# Mutational analysis of a minibinder against ATG10

The target was the ubiquitin-like-conjugating enzyme ATG10 from Cucujiformia.

Target sequence: MDSNQTLTIDEFNLSIENIIKISNDILDGWTLHVNKENDNGKYITKKSTISIEEPGKGNPITLTYEHHVVFSLSYSVPMICFNVWKADGSVLSMEEYLNINQNFDDSNMYNTITQLDHPVLCRPFLTLHPCKTQEIIEPFLSTSKNPVISWLTVVSSYVHLKILEEYIKHC

Starting binder sequence: DYSDAYQLASYYLLRFQRESLSAEDSDEIVDDFEKALREFLGDSDEDDEEEIEKVSRFFRRQLSFIRRFQ

Computed backbone of the complex, before any changes:
Amino acid sequence: MDSNQTLTIDEFNLSIENIIKISNDILDGWTLHVNKENDNGKYITKKSTISIEEPGKGNPITLTYEHHVVFSLSYSVPMICFNVWKADGSVLSMEEYLNINQNFDDSNMYNTITQLDHPVLCRPFLTLHPCKTQEIIEPFLSTSKNPVISWLTVVSSYVHLKILEEYIKHC
Amino acid sequence: DYSDAYQLASYYLLRFQRESLSAEDSDEIVDDFEKALREFLGDSDEDDEEEIEKVSRFFRRQLSFIRRFQ
Repeated sequence: MDSNQTLTIDEFNLSIENIIKISNDILDGWTLHVNKENDNGKYITKKSTISIEEPGKGNPITLTYEHHVVFSLSYSVPMICFNVWKADGSVLSMEEYLNINQNFDDSNMYNTITQLDHPVLCRPFLTLHPCKTQEIIEPFLSTSKNPVISWLTVVSSYVHLKILEEYIKHC
Repeated sequence: DYSDAYQLASYYLLRFQRESLSAEDSDEIVDDFEKALREFLGDSDEDDEEEIEKVSRFFRRQLSFIRRFQ
């Protein structure tokens, strides 16, 4: 008998609906999206703006991120997909993204950001590759009231996503 | 504030990412977490040592996944 070691889509949907309840209380900008034509059609998004220094230049640049948290049926894990825009509104390419982030000290982790199809929108997004997500989320499945929040607290730096401390109370 | 040791661990994981972009080493955050964990569980509880080891092992495992900047 196989005991559940993976997140189900129903557990994912409950988890992100609870994230939305918290977000509505603290007004940090998560938005729920529902595509009624797909079984995995619920996901949440958040836009945020960060300022970073380009490597070797010292001039700060402003980037706008749109992060999506969505369920992958094929991997049975949540995924982070995102787009990045420059101040002039143009899209940051994969090459530009990797170039700006060259200062990571773990080269194996540099191969973790890739470009995959968004599971609901079915078009390419920058993506935190889901291959390690099961290893990260699995211990939380039995210990956390919201494994999606718990997973986000581990991976947020890979994708420059801020997770407010208020969410910790809900794990 | 936190209702169990795993919430406390998640707080320290989040804090490490925010602060460790400038922090010296991960051993220090492990020591800080274990000290906080002992205070959280309270004094003189004999079952606490097994729980501390279990949660500390969990914390170290999760810490190993966290991205670091130079």

All structures and changes in binding were predicted computationally rather than measured.

(1) Carrying Tyr11Arg/Arg18Asp, the binder formed a far weaker predicted interaction than the starting design, which remained the incumbent. In binder helix 1, Tyr11 had rested against target Glu165; Arg11 formed a salt bridge with it and reached target Ile168. Asp18 lost the marginal contact of Arg18 with the same glutamate. The binder shifted, and its Gln17 lost a hydrogen bond to the backbone of target Thr153, so the new charge pair apparently could not offset the disruption.

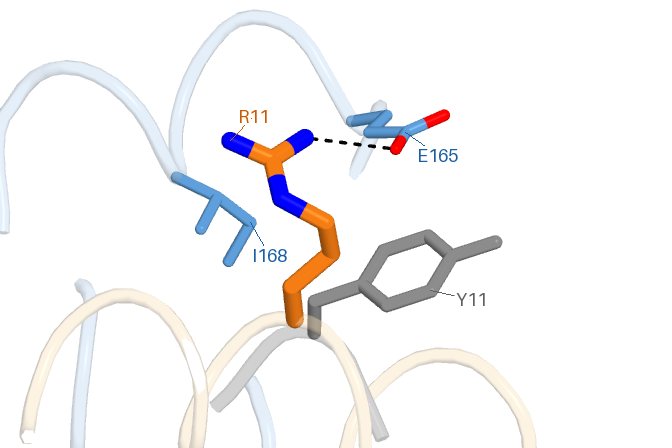
Tyr11Arg beside target Glu165 and Ile168, with the old side chain gray, the new one orange and target residues blue. Each close-up shows one of several predicted models, with close polar atoms joined by dashes; a bond that most other predictions lack is treated as absent in the text.

(2) With Tyr6Val/Arg18Glu introduced, predicted affinity fell sharply. Binder Tyr6, in helix 1, had lain against target Thr143, but the variant could not be placed reliably on the target. Valine's shorter reach or repulsion between Glu18 and target Glu165 may have contributed.

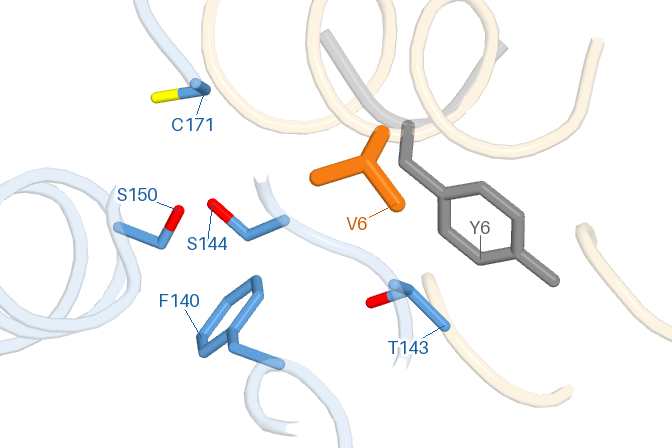
Tyr6Val near target Phe140, Thr143 and Cys171.

(3) Against the target, Tyr2Leu/Tyr11Ser/Phe69Ile made for a much worse predicted binder. In the N-terminal loop, Leu2 still touched target Glu165 but lacked the hydroxyl to hydrogen-bond with it. The binder docked differently: residue 11 left Glu165 for a backbone hydrogen bond with target Tyr158, while residue 69, in helix 3, moved from target Phe104 to Glu138 and Pro139.

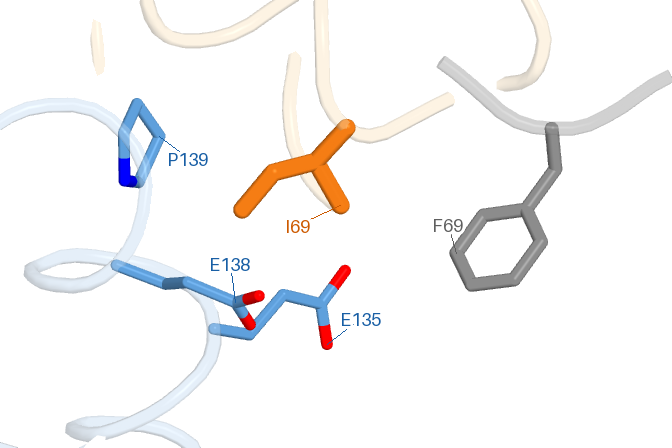
Phe69Ile near target Glu135, Glu138 and Pro139, with the old binder superimposed on the new pose.

(4) The Ser10Thr/Arg67Ala/Phe69Leu variant was compared with the incumbent, and its modelled binding was judged far worse. In helix 1, Thr10 added target Thr153 and Cys171 to serine's contact with Ile168. In helix 3, Ala67 lost arginine's packing against target Phe104 and Tyr158, and Leu69 exchanged Phe104 for Tyr158. Poorer coverage of these aromatic rings may have outweighed any gain at position 10.

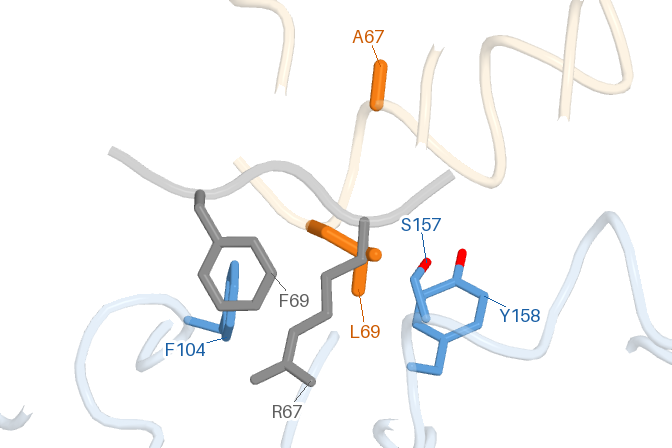
Phe69Leu and Arg67Ala near target Phe104, Ser157 and Tyr158, with the old binder superimposed on the new pose.

(5) Carrying Tyr2Pro/Arg68Phe, the binder was predicted to interact much more weakly than the incumbent. Pro2 gave up tyrosine's contacts with target Glu165 and Ile168. In helix 3, Phe68 traded a salt bridge with target Asp105 for packing against Thr112 and Lys132. Binder Tyr11, Leu14 and Gln17 also lost contacts, suggesting that helix 1 had loosened.

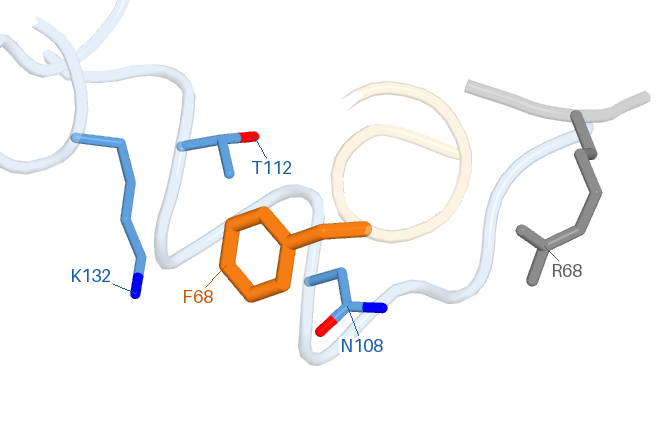
Arg68Phe near target Asn108, Thr112 and Lys132, with the old binder superimposed on the new pose.

(6) With Ser10Leu/Phe58Val/Phe69Met introduced, predicted affinity rose, and this variant became the incumbent. Where Ser10 had met only target Ile168, Leu10 also reached Phe140, Ser150, Thr153 and Cys171, plausibly filling a largely nonpolar hollow too big for serine. The binder shifted. In helix 3, Val58 retained target Pro139 but not Phe140, and flexible Met69 lay against target Asn111, Val155 and Tyr158 instead of Phe104. No single mutation could be credited, since none was tested alone.

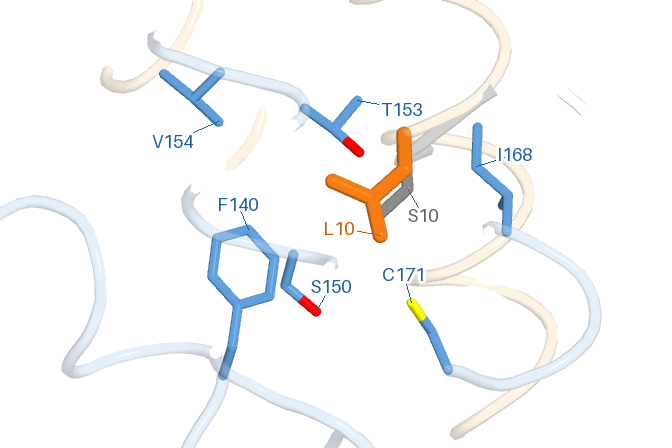
Ser10Leu among target Phe140, Ser150, Thr153, Val154, Ile168 and Cys171.

(7) Asp4Asn/Arg68Ala made for a better predicted binder and was carried forward into a new incumbent. Loop residue Asp4 had lacked a stable target contact, and Asn4 only grazed target Thr143 and Cys171. Arg68 had contacted target Tyr110 and, through its own backbone, Asn111, whereas Ala68 merely brushed Asn108. The benefit may have been indirect: binder Tyr2 regained its hydrogen bond to target Glu165 and its contact with Ile168, and binder Gln7 again rested against target Lys169.

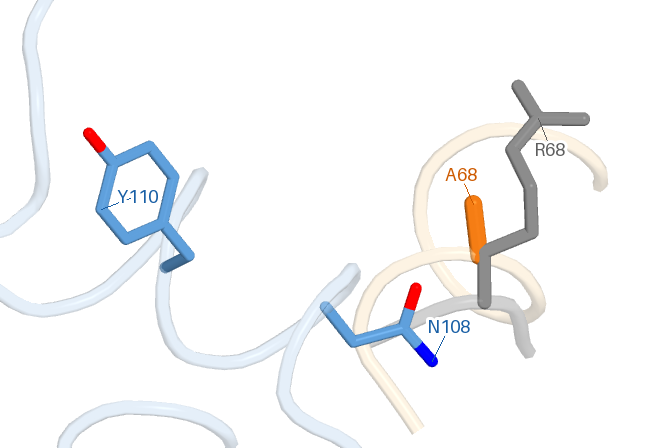
Arg68Ala beside target Asn108 and Tyr110.

(8) The Ser26Ala/Asp43Ala/Ser44Gly variant was judged roughly equivalent to the incumbent in computed binding and was not retained. These positions, in helix 2 and a loop, had no persistent target contact before or after mutation, which probably explained their tolerance.

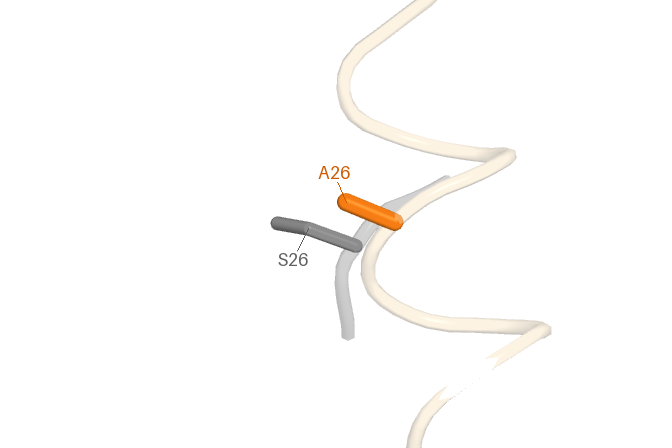
Ser26Ala, with no target residue close enough to be drawn.

(9) Carrying Gln7Glu/Arg18Glu/Phe65Asn, the binder formed a weaker predicted interaction than the incumbent. In helix 1, Glu7 and Glu18 made salt bridges with target Lys145 and Lys162, respectively. However, residue 7 lost its hydrogen bond to the target Lys169 backbone and its contacts with Ile168 and Cys171. In helix 3, Asn65 kept target Ile136 and hydrogen-bonded to Lys132 but left Glu135. New polar pairs, which must compete with water, seemed insufficient to replace the lost packing.

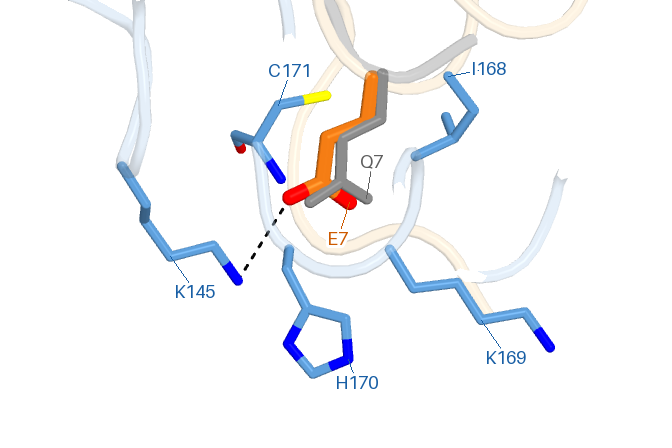
Gln7Glu near target Lys145, Ile168, Lys169 and Cys171.

(10) With Tyr2Phe/Gln17Ile/Met69Phe introduced, computed affinity dropped steeply. Phe2, lacking the hydroxyl, no longer held target Glu165 or Ile168. In helix 1, nonpolar Ile17 could not reproduce glutamine's hydrogen bonds to target Ser157 and the Thr153 backbone. The binder shifted, and residue 69 left target Val155 and Tyr158 for Ile50.

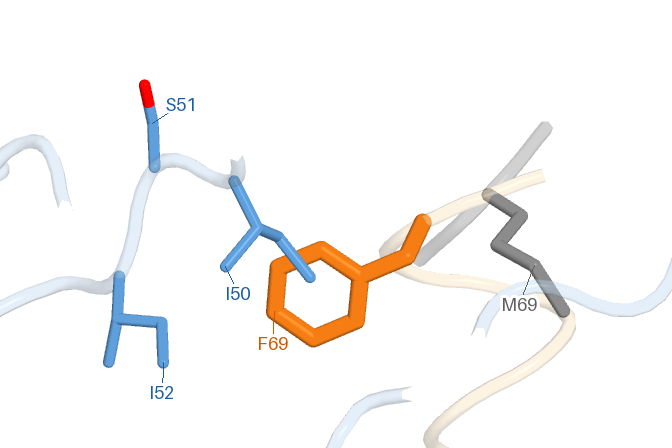
Met69Phe near target Ile50, Ser51 and Ile52, with the old binder superimposed on the new pose.

(11) Gln7Trp/Val58Gln made for a far worse binder in the predictions. Gln7 had fitted against target Ile168, Lys169 and Cys171, and Val58 in the incumbent against target Pro139 and Phe140. No dependable complex emerged, so crowding by tryptophan and a polar amide on a nonpolar patch remained only possible causes.

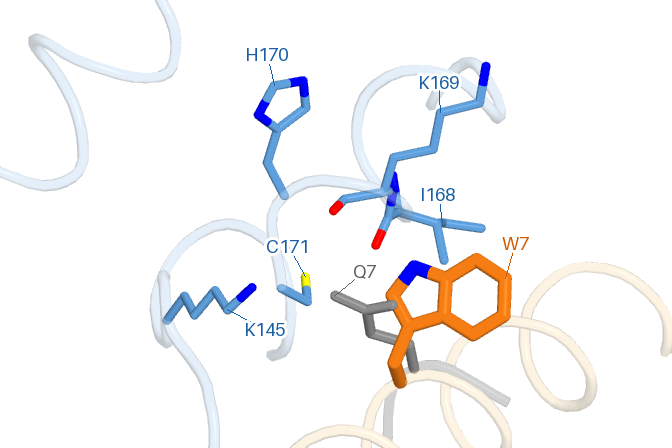
Gln7Trp near target Lys145, Ile168, Lys169 and Cys171.

(12) The Tyr2Phe/Tyr6Met variant was set against the incumbent, and its predicted binding was judged much worse. Phe2 again disengaged from target Glu165 and Ile168, while Met6 contacted target Phe140 instead of Thr143. The repeated detachment suggested that the hydroxyl helped to tether the binder's N-terminal loop, although its contribution was not isolated.

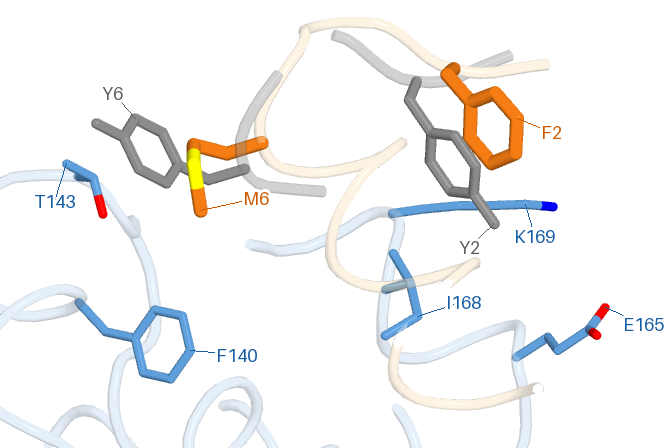
Tyr6Met and Tyr2Phe near target Phe140, Thr143, Glu165 and Ile168.

(13) Carrying Gln7Asn/Leu10Pro/Met69Ile, the binder was expected to interact far more weakly than the incumbent. Its position on the target was uncertain. Proline, lacking a backbone amide hydrogen, probably distorted helix 1 where Leu10 had nestled against the target. Shorter Asn7 and branched Ile69 may also have failed to reach target Lys169 and Val155, respectively.

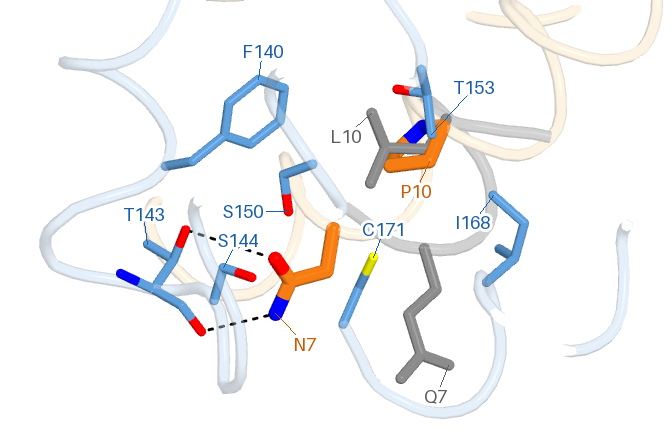
Leu10Pro and Gln7Asn near target Phe140, Thr153, Ile168 and Cys171.

(14) With Gln17Met/Arg18Ala introduced, modelled affinity fell greatly, and no reliable binding geometry was found. Methionine lacked the amide through which Gln17 had bonded to target Thr153 and Ser157. Arg18 had only skimmed target Glu165, although its positive charge may have helped at a distance.

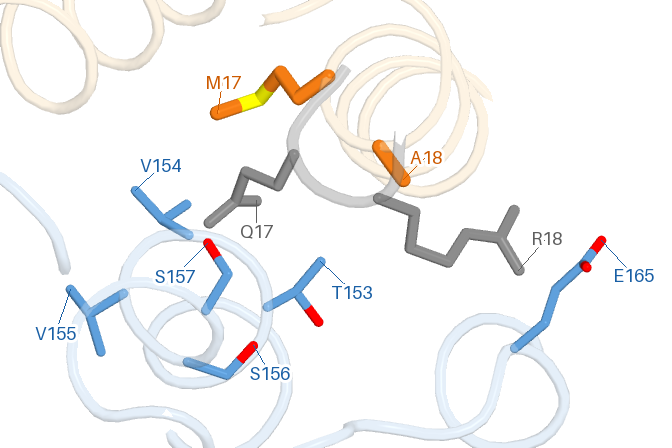
Gln17Met and Arg18Ala near target Thr153, Ser157 and Glu165, with the variant superimposed on the earlier design's pose.

(15) Asp48Ala/Ser64Gly made for essentially unchanged predicted binding, and the incumbent stood. Neither helix 3 position engaged the target steadily in either design, and even glycine, which tends to destabilize helices, was tolerated.

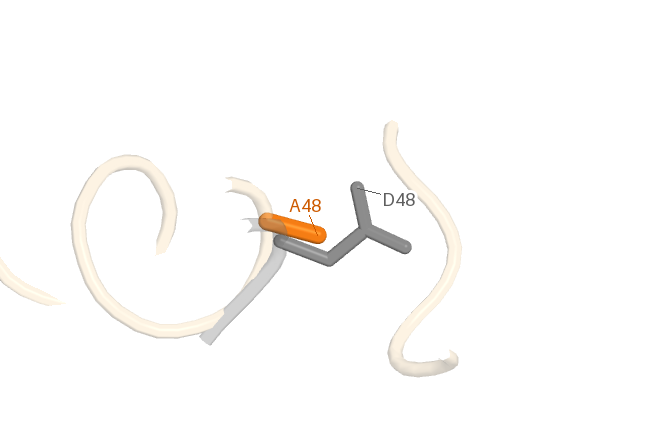
Asp48Ala, with no target residue near enough to be shown.

(16) The Leu13Thr/Phe65Leu variant was judged far worse than the incumbent in predicted binding. In helix 1, Thr13 settled against target Val154, which Leu13 had scarcely reached, and Leu65 kept phenylalanine's partners, target Glu135 and Ile136. These local contacts did not explain the decline. Elsewhere, binder Gln17 gained a hydrogen bond to the Val154 backbone, but binder Tyr2 lost its bond to target Glu165 and binder Met69 left target Val155, suggesting an indirect cost.

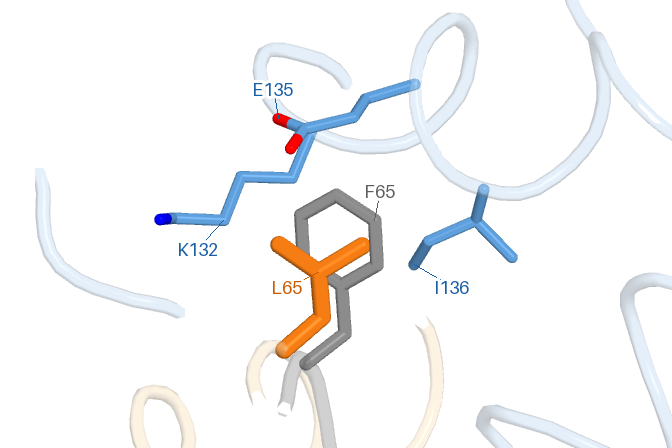
Phe65Leu beside target Lys132, Glu135 and Ile136.

The best design was variant 7, which carried Asp4Asn/Ser10Leu/Phe58Val/Arg68Ala/Phe69Met. Its interface was modelled with confidence, and its predicted binding was far better than that of the starting design.

Final binder sequence: DYSNAYQLALYYLLRFQRESLSAEDSDEIVDDFEKALREFLGDSDEDDEEEIEKVSRVFRRQLSFIRAMQ

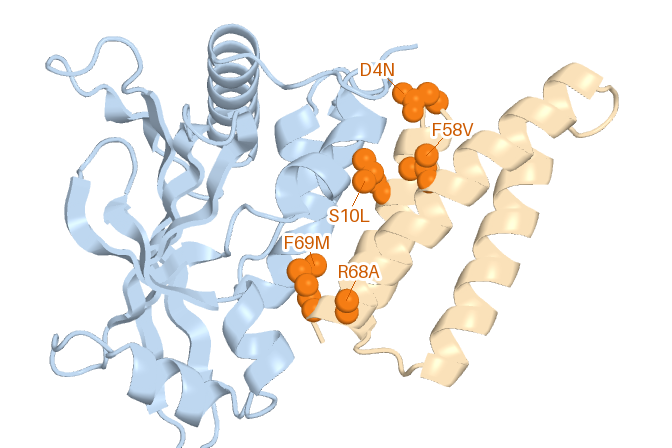
The final complex, with the target pale blue, the binder pale orange and side chains that differ from the start as orange spheres.

Overall, the predictions favored an interface carried by binder helices 1 and 3. In helix 1, they favored leucine at position 10, between target Phe140, Thr153 and Ile168, flanked by glutamines at 7 and 17 that hydrogen-bonded to the target backbone. Binder Tyr6, Tyr11 and Leu14 extended this surface, and Tyr2 supplied a hydroxyl for target Glu165. In helix 3, the preferred design placed nonpolar Val58, Phe65, Ile66 and Met69 against target Pro139, Ile136, Val154 and Tyr158, respectively. Binder Gln62 bonded to the target Ile136 backbone, binder Arg61 paired with target Glu135, and alanine sufficed at position 68.

The predictions disfavored variants that replaced binder Tyr2, Tyr6, Gln7, Tyr11, Gln17, Arg18 or Phe65, put proline in helix 1, or gained salt bridges at the expense of existing packing and hydrogen bonds. Because every variant combined mutations, these preferences for individual positions remained inferences.